# Substitutions in a nanobody against nucleoside 2-deoxyribosyltransferase

The target, nucleoside 2-deoxyribosyltransferase from Bacillota: MKAYIGIKYHHDCRNRVIIEKISSILEGAGYETSCIIRDIEKWGSVTVTPNELMEITFKEIDSSNVVVIDVTEKGVGLGIESGYAYAKGIPVYIIAKKGSEISNTMLGISKKVLIYEQLEDIETMFNG

The starting nanobody: QVQLQESGGGLVQPGGSLRLSCAASGFTVRDYFMNWVRQAPGEGREWVSSIIGSRGATYYADSVKGRFTIARDNVKNTLYLLMDSLKSDDTAVYYCARGSIVELGNMRYFDSWGQGTQVTVSS

The two are predicted to dock like this:
């Protein structure tokens, strides 16, 4: 089982710990994880053209059994990734920190949505 | 301690209207997915409606769409179900329920429930 992780990119990688924790939780639930920021951009040490980035992104989503999109911080890329996954029939799981605003469009394409107080709450999306 | 208390049930004639309330304590309704569920005599539970997200997106079962309205008052920390054009089929105990996860129509993720309020639609 493969999970694609979508989350806001920060140039300074200030959310690296969050990405690593989400990855660890999903791996503990039995998923191989894919994350463009971690795997392709290597935390900003590798630059790819926008066209190459999106080509790789869509290939990673195509091979995934679920996409997990953190929408705590909004981003156009998250909408593109989510819309692509939805159109391909790949389940879209939305996660957001408590207090975050979740747009109606993201809700409309989602299979599951979690409001988390702490990242460990993500485990509950994969129970039974 | 999380608590949910429904009120506003009663006897009403077919075609009538009723407003149910669910007072919440121990948490903020805006921060969770809030739901109405009903159980008719001798039947299983039926999901009725949800309000989700900070903007309050609303969802309804086909059996109530166009007749029922879910709403919340974030100041009073209260969930509402406005029921119009009531039919005998709407007779049930109505429960308010909270969840941190929503898969629409799937009640397995609801983590807190009220005690219920009886709605009876009879001439």
């Amino acid at each position: 089982m493969k999970a694609y992780i979508g989350i806001k990119y920060h140039h300074d990688c200030r959310n690296r710990v969050i990405i690593e924790k989400i990855s660890s939780i999903l791996e503990g639930a039995g998923y191989e994880t894919s994350c463009i920021i971690r795997d392709i951009e290597k935390w900003g040490s590798v630059t790819v053209t926008p066209n190459e980035l999106m080509e790789i992104t869509f290939k990673e989503i195509d091979s995934s059994n679920v996409v997990v999109i953190d929408v705590t911080e909004k981003g156009v890329g998250l909408g593109i990734e989510s819309g692509y996954a939805y159109a391909k029939g790949i389940p879209v799981y939305i996660i957001a920190k408590k207090g975050s605003e979740i747009s109606n469009t993201m809700l409309g394409i989602s299979k599951k949505v979690l409001i988390y107080e702490q990242l460990e709450d993500i485990e509950t999306m994969f129970n039974g | 301690q999380v608590q949910l208390q429904e009120s506003g049930g009663g006897l009403v004639q077919p075609g009538g209207s009723l407003r149910l309330s669910c007072a919440a304590s121990g948490f903020t309704v805006r921060d969770y997915f809030m739901n109405w569920v009903r159980q008719a005599p001798g039947e299983g539970r039926e999901w009725v409606s949800s309000i989700i997200g900070s903007r309050g997106a609303t969802y309804y079962a086909d059996s109530v769409k166009g007749r029922f309205t879910i709403a919340r008052d974030n100041v009073k920390n209260t969930l509402y179900l406005l029921m119009d054009s009531l039919k005998s089929d709407d007779t049930a105990v109505y429960y308010c329920a909270r969840g941190s996860i929503v898969e629409l129509g799937n009640m397995r993720y609801f983590d807190s429930w009220g005690q219920g309020t009886q709605v009876t639609v009879s001439s």

The site centred on a target strand, Lys112 to Ile115, flanked by helices and charged loops. In the nanobody's CDR3, Ser100 and Val102 paired backbone to backbone with this strand, while Ile101 lay against target Leu114, Thr124 and Met125. Glu103 and Tyr109 met the target's Lys111 and Lys112. CDR1 and CDR2 added nonpolar contacts through Phe33 and Ile52, and polar ones through Tyr32 and Arg55.

Numbering is sequential along each chain rather than by an antibody scheme, and residues belong to the nanobody unless assigned to the target. All structures and outcomes here were predicted by a structural model, so they are plausible but untested. Each variant was compared with the baseline, the best design up to that point.

## R55N/R108M

R55N/R108M was predicted to be damaging. Arg55 had formed a salt bridge with target Glu101, though close to the like charge of target Lys74, and Arg108 had hydrogen-bonded to the backbone of target Gly128. The variant could not be placed reliably, so the loss of these loop contacts is only a possible cause.

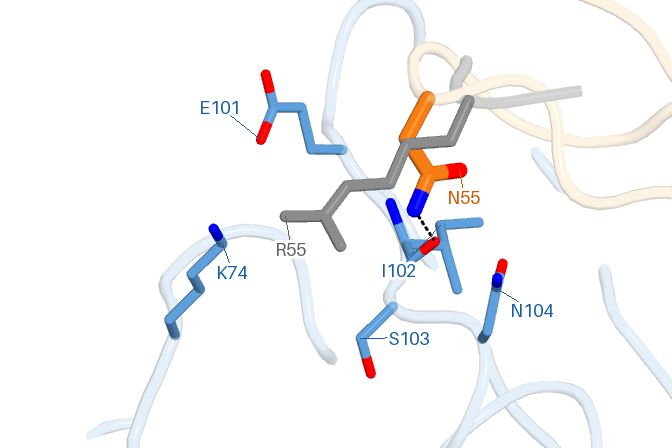
R55N near target Lys74 and Glu101, with the old side chain gray, the new one orange and target residues blue. Only one of the repeated predictions is pictured each time, with dashes for its possible hydrogen bonds; the text follows the consensus of the predictions, so the two can differ.

## G99A/S100N

The CDR3 pair G99A/S100N was expected to enhance affinity and became the baseline. Neither glycine nor alanine at 99 made a steady target contact, and Asn100 kept serine's backbone bond to target Ile115. Tyr109 stopped packing against target Lys112. These contacts do not explain the gain, although replacing a glycine may have stiffened the loop.

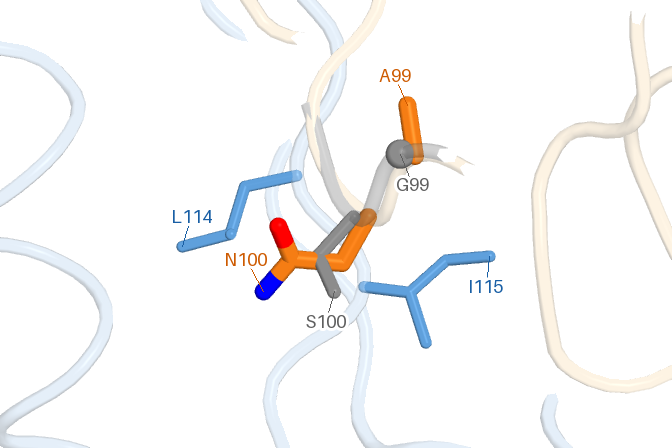
G99A/S100N with target Leu114 and Ile115.

## Y32N/N100Y

A reduction in affinity was expected from Y32N/N100Y. Tyr32 had hydrogen-bonded to target Glu117, whereas the shorter asparagine found no stable partner. Tyr100 lost the backbone bond to target Ile115 and only grazed target Leu114 and Thr124. Neighbouring contacts shifted too, suggesting that CDR3 sat differently on the strand.

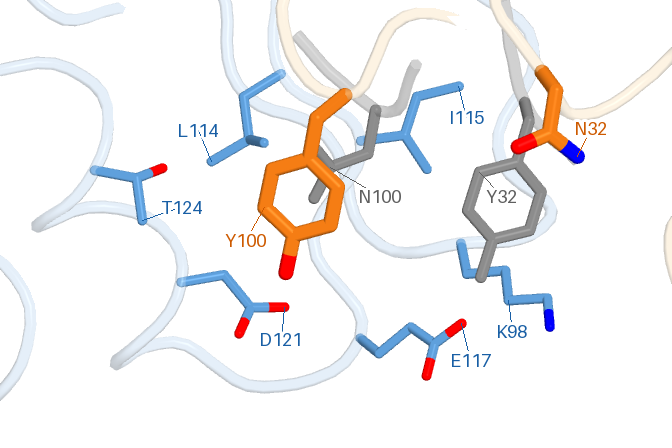
Y32N/N100Y with target Leu114, Ile115, Glu117 and Thr124.

## R55A/E103Y

R55A/E103Y was predicted to be severely damaging. It removed the charges behind two salt bridges, Arg55 to target Glu101 and Glu103 to target Lys111. No dependable binding geometry emerged, but neither alanine nor tyrosine can supply a complementary charge to those loops, which may account for the result.

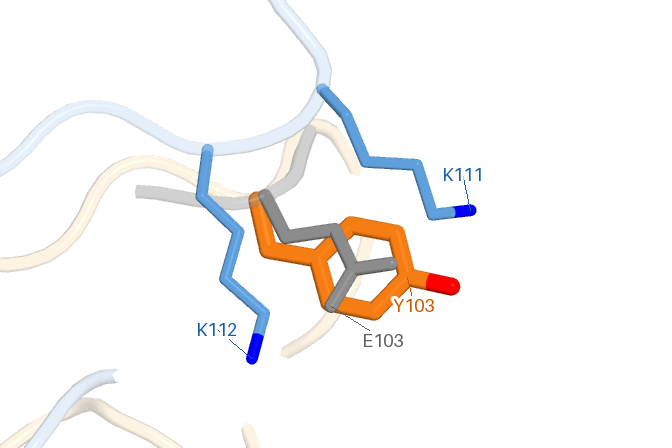
E103Y laid onto the baseline's pose, beside target Lys111 and Lys112.

## F33M/I101Q

With F33M/I101Q, affinity was expected to fall sharply. Phe33 had covered target Val113 and Ile115, and Ile101 had rested on target Leu114, Thr124 and Met125. The variant's placement was uncertain. A polar glutamine would plausibly suit that largely nonpolar patch poorly, though its effect could not be separated from the methionine's.

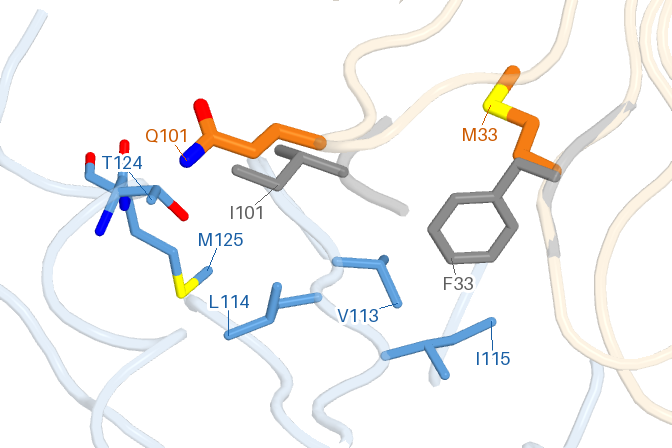
F33M/I101Q laid onto the baseline's pose, with target Val113 to Ile115, Thr124 and Met125.

## N100L/I101T

N100L/I101T was predicted to be highly damaging. Asn100 had paired with the backbone of target Ile115, next to Ile101 on its nonpolar patch, and the new contacts could not be assigned with confidence. Threonine branches like isoleucine but is smaller and carries a hydroxyl, so it may have covered target Leu114 and Met125 less well.

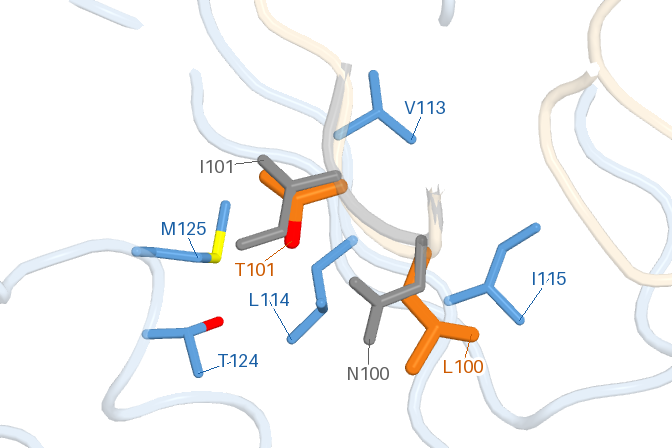
N100L/I101T with target Leu114, Ile115, Thr124 and Met125.

## I52T/E103Q

I52T/E103Q was expected to reduce affinity greatly. Ile52 had touched Leu107 on a target helix, and Glu103 had paired with target Lys111. The model settled on no clear arrangement for the variant. Threonine offers less nonpolar surface and glutamine lacks glutamate's charge, so either substitution could have been responsible.

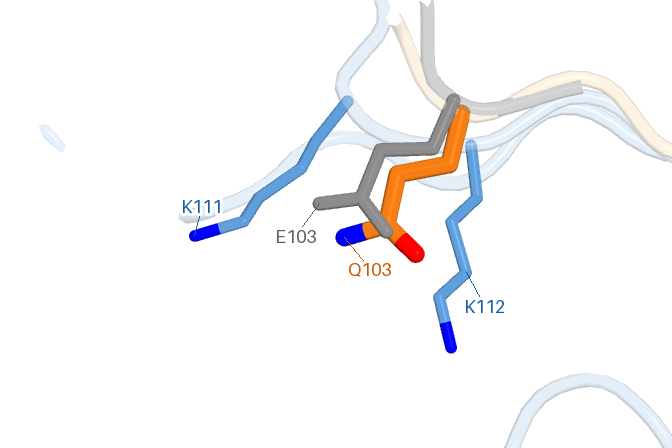
E103Q beside target Lys111 and Lys112.

## S54V/I101G

The prediction for S54V/I101G was that it would be damaging. Val54 lay against target Glu101 as serine had. Gly101, with no side chain, gave up isoleucine's packing and merely brushed target Val113 and Leu114. New contacts elsewhere, including a salt bridge from Glu103 to target Lys112, apparently did not compensate, and Tyr109 lost its hydrogen bond to that lysine.

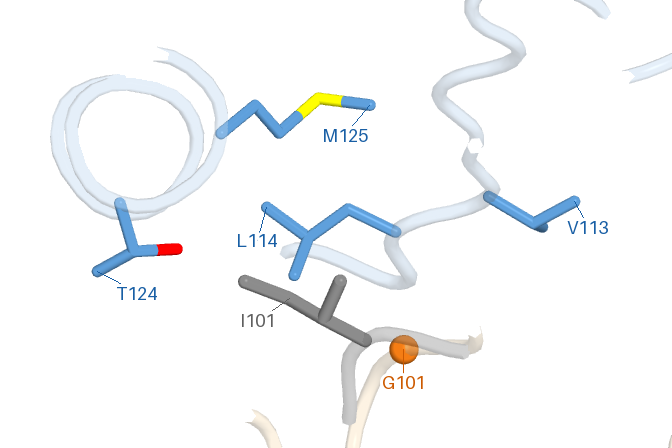
I101G with target Val113, Leu114, Thr124 and Met125.

## N100L/V102Y

N100L/V102Y was predicted to be tolerated, with essentially no change, and was not carried forward. Both backbone bonds, to target Ile115 and Val113, survived, and Tyr102 rested on the latter as valine had. Pairing through the main chain probably left these positions some freedom of side chain.

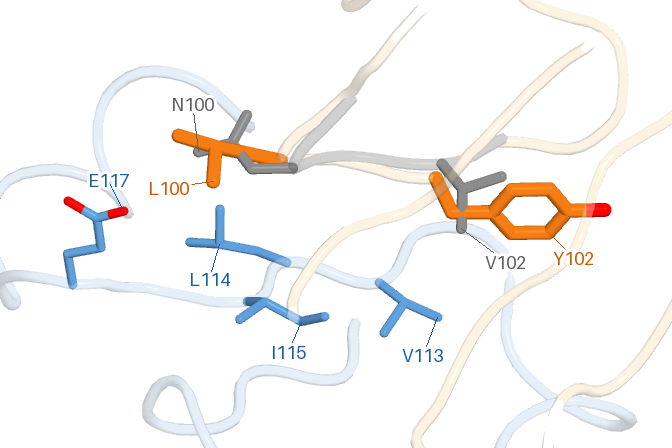
N100L/V102Y along target Val113, Leu114 and Ile115.

## S54N/V102F

S54N/V102F was expected to enhance affinity greatly, and both substitutions entered the baseline. In CDR2, Asn54 kept serine's contact with target Glu101 and added a hydrogen bond to its backbone, plausibly because the amide reaches farther than a hydroxyl. Phe102 retained the backbone bond to target Val113 but not valine's packing there. The new bond is an attractive explanation, but neither substitution was tested alone.

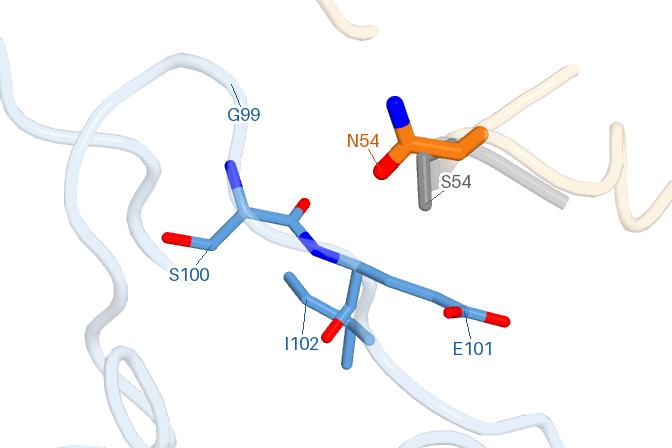
S54N beside target Gly99 to Ile102.

## N100K/F102Q

N100K/F102Q was predicted to be damaging. Both positions stayed paired with the strand, but Lys100 traded a second hydrogen bond that Asn100 now made to the backbone of target Ile115 for a salt bridge with target Asp121. Meanwhile Glu103 lost its bridge to target Lys111, and Arg55 and Arg108 came near target Lys74 and Lys112, respectively. One new ion pair seemingly could not offset these changes.

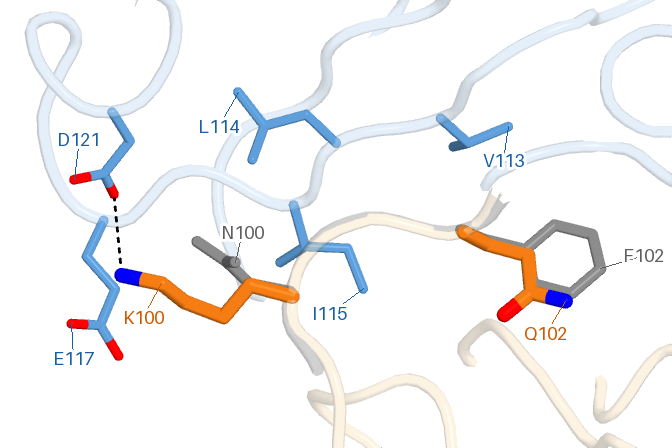
N100K/F102Q with target Val113, Ile115 and Asp121.

## N100L/Y109N

A large drop in affinity was expected for N100L/Y109N. Leu100 kept the backbone pairing with target Ile115 but not asparagine's additional bond. Tyr109 had hydrogen-bonded to target Lys112, while Asn109 made no lasting contact. Since Leu100 had been tolerated in another background, the loss of tyrosine's reach is the likelier main cause.

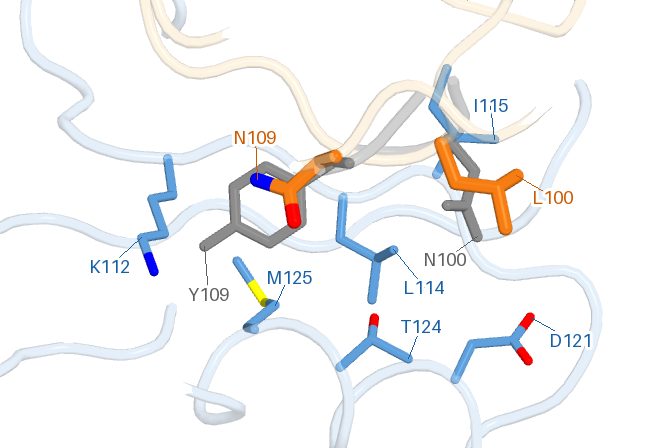
N100L/Y109N with target Lys112, Leu114 and Ile115.

## N54S/N100L

N54S/N100L was expected to reduce affinity. Ser54 only skimmed target Glu101 and Ile102, and Leu100 held target Ile115 by the main-chain bond alone. Each substitution thus removed a hydrogen bond from an asparagine to the target backbone, which suggests that at least one of these amides was useful.

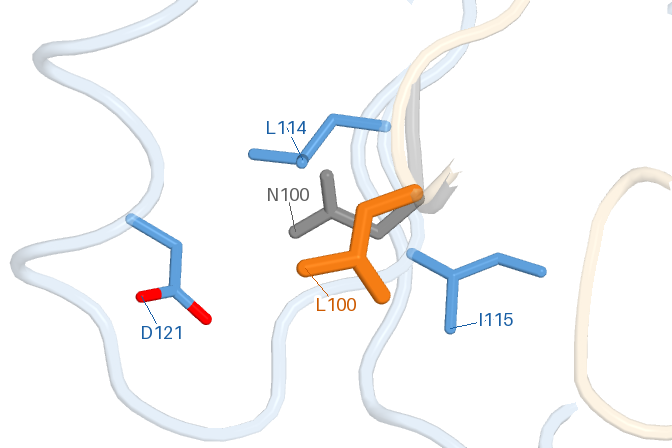
N100L near target Leu114, Ile115 and Asp121.

## E103Y/R108H

Together, E103Y/R108H were predicted to be damaging. Tyr103 lay along target Lys111 and Lys112 without glutamate's salt bridge. Arg108 had bonded to the backbone of target Asn127 and Gly128, whereas histidine bonded to the first and only leaned on the second. Asn100 also lost its extra bond. Packing seemed a poor replacement for these polar interactions.

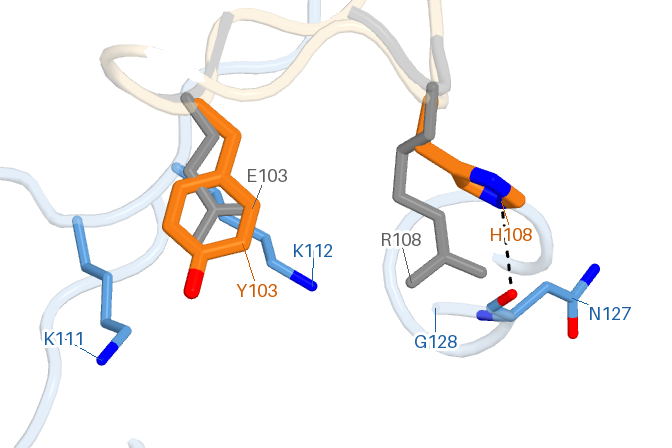
E103Y/R108H with target Lys111, Lys112, Asn127 and Gly128.

## Y32K/I101Q

Y32K/I101Q was expected to reduce affinity steeply. Lys32 formed a salt bridge with target Glu117, replacing tyrosine's hydrogen bond there and its packing against target Lys98. Gln101 still touched target Leu114 and Met125 and hydrogen-bonded to target Thr124, while Asn100 lost its extra bond. The contacts alone hardly explain so large a fall, but burying an amide against nonpolar side chains may have been costly.

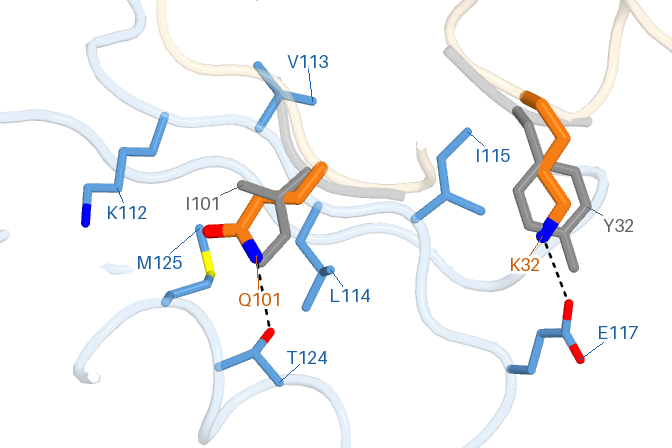
Y32K/I101Q with target Leu114, Glu117, Thr124 and Met125.

## V29I/E103F

V29I/E103F was predicted to be very damaging. Position 29, in CDR1, made no consistent target contact with either side chain. Phe103 rested against target Lys111 and Lys112 but could not form glutamate's salt bridge. The missing charge fits the other substitutions at 103, although Ile29 might also have disturbed its own loop.

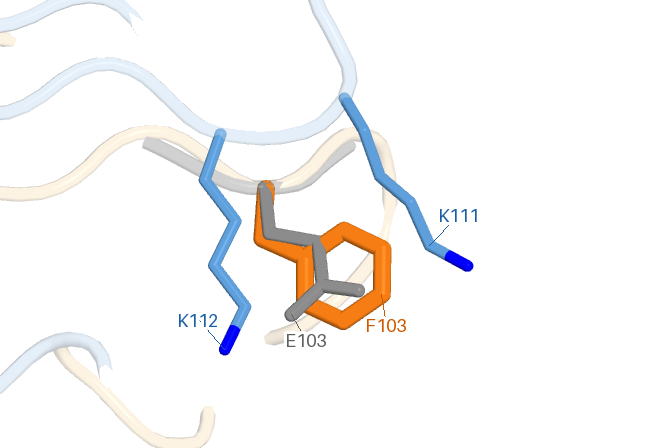
E103F beside target Lys111 and Lys112.

## F33V/Y59W

F33V/Y59W was predicted to be advantageous and became the baseline. Val33 gave up phenylalanine's packing on the strand, keeping only a glancing contact with target Ile115. Trp59 settled against target Leu107, which tyrosine had scarcely reached. Ile52 gained contacts with target Val113 and Ile115, and Phe102 with target Val113, though Asn100 lost its extra bond. The smaller residue at 33 may have let its neighbours close in while the larger ring covered the helix.

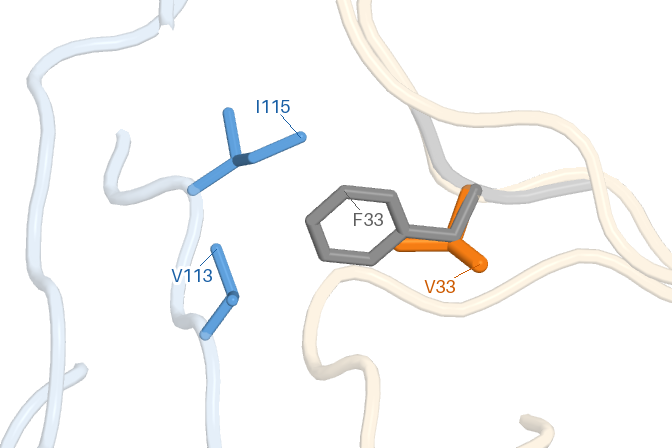
F33V with target Val113 and Ile115.

## R55Y/W59L

Lower affinity was expected with R55Y/W59L. Tyr55 touched target Glu101 but lacked arginine's salt bridge, and Leu59 still reached target Leu107 with a smaller side chain. Despite some new packing by Asn54 and Phe102, Ile52 lost its strand contacts and Tyr32 its bond to target Glu117, so the cost may have been spread across the interface.

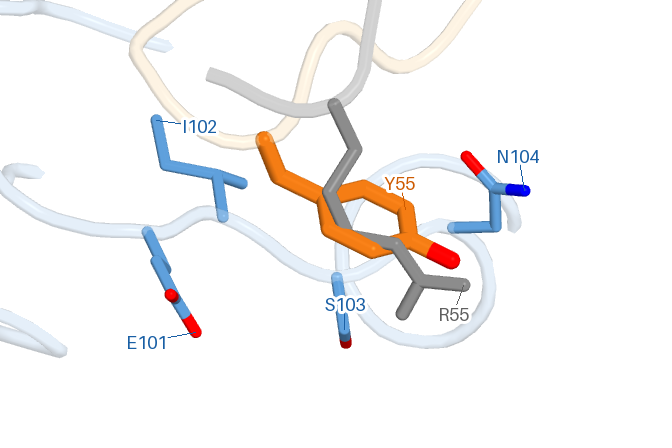
R55Y beside target Glu101 to Asn104.

## What this target wants from a binder

The best design carried F33V/S54N/Y59W/G99A/S100N/V102F and was expected to have much higher affinity than the start.

Its sequence: QVQLQESGGGLVQPGGSLRLSCAASGFTVRDYVMNWVRQAPGEGREWVSSIIGNRGATWYADSVKGRFTIARDNVKNTLYLLMDSLKSDDTAVYYCARANIFELGNMRYFDSWGQGTQVTVSS

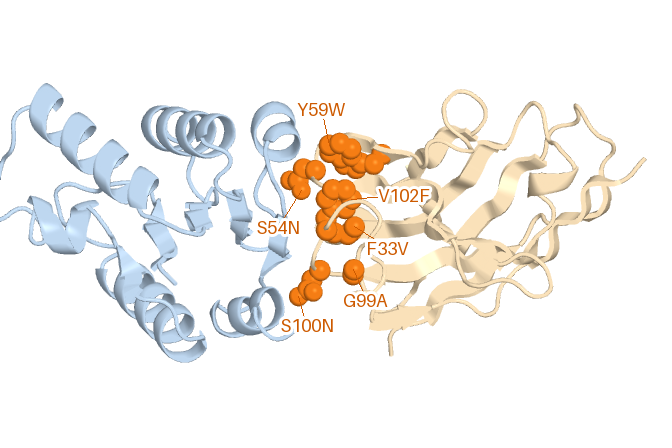
The final complex, with the target pale blue, the nanobody pale orange and side chains that differ from the start as orange spheres.

The predictions favored a CDR3 paired through the backbone of positions 100 and 102 with target Ile115 and Val113. Several side chains preserved this pairing, with asparagine and phenylalanine in the confidently modelled final complex, preceded by Ala99. Between them, Ile101 covered target Leu114, Thr124 and Met125. Further nonpolar cover came from Ile52 and Trp59 at target Leu107, in combination with a small Val33.

Around this core, the predictions favored Tyr32 facing target Glu117, Asn54 and Arg55 at target Glu101, Arg108 at the backbone of target Gly128, and Tyr109 reaching target Lys112. They also favored an acidic Glu103 beside the target's lysines, although its salt bridge, like Asn54's hydrogen bond, was absent from the final model.

Because substitutions came in pairs, these preferences remain inferences. The predictions argued most consistently against a smaller or polar residue at 101, against removing the charge at 55, 103 or 108, and against replacing the tyrosines at 32 and 109, even where a variant gained a salt bridge in return.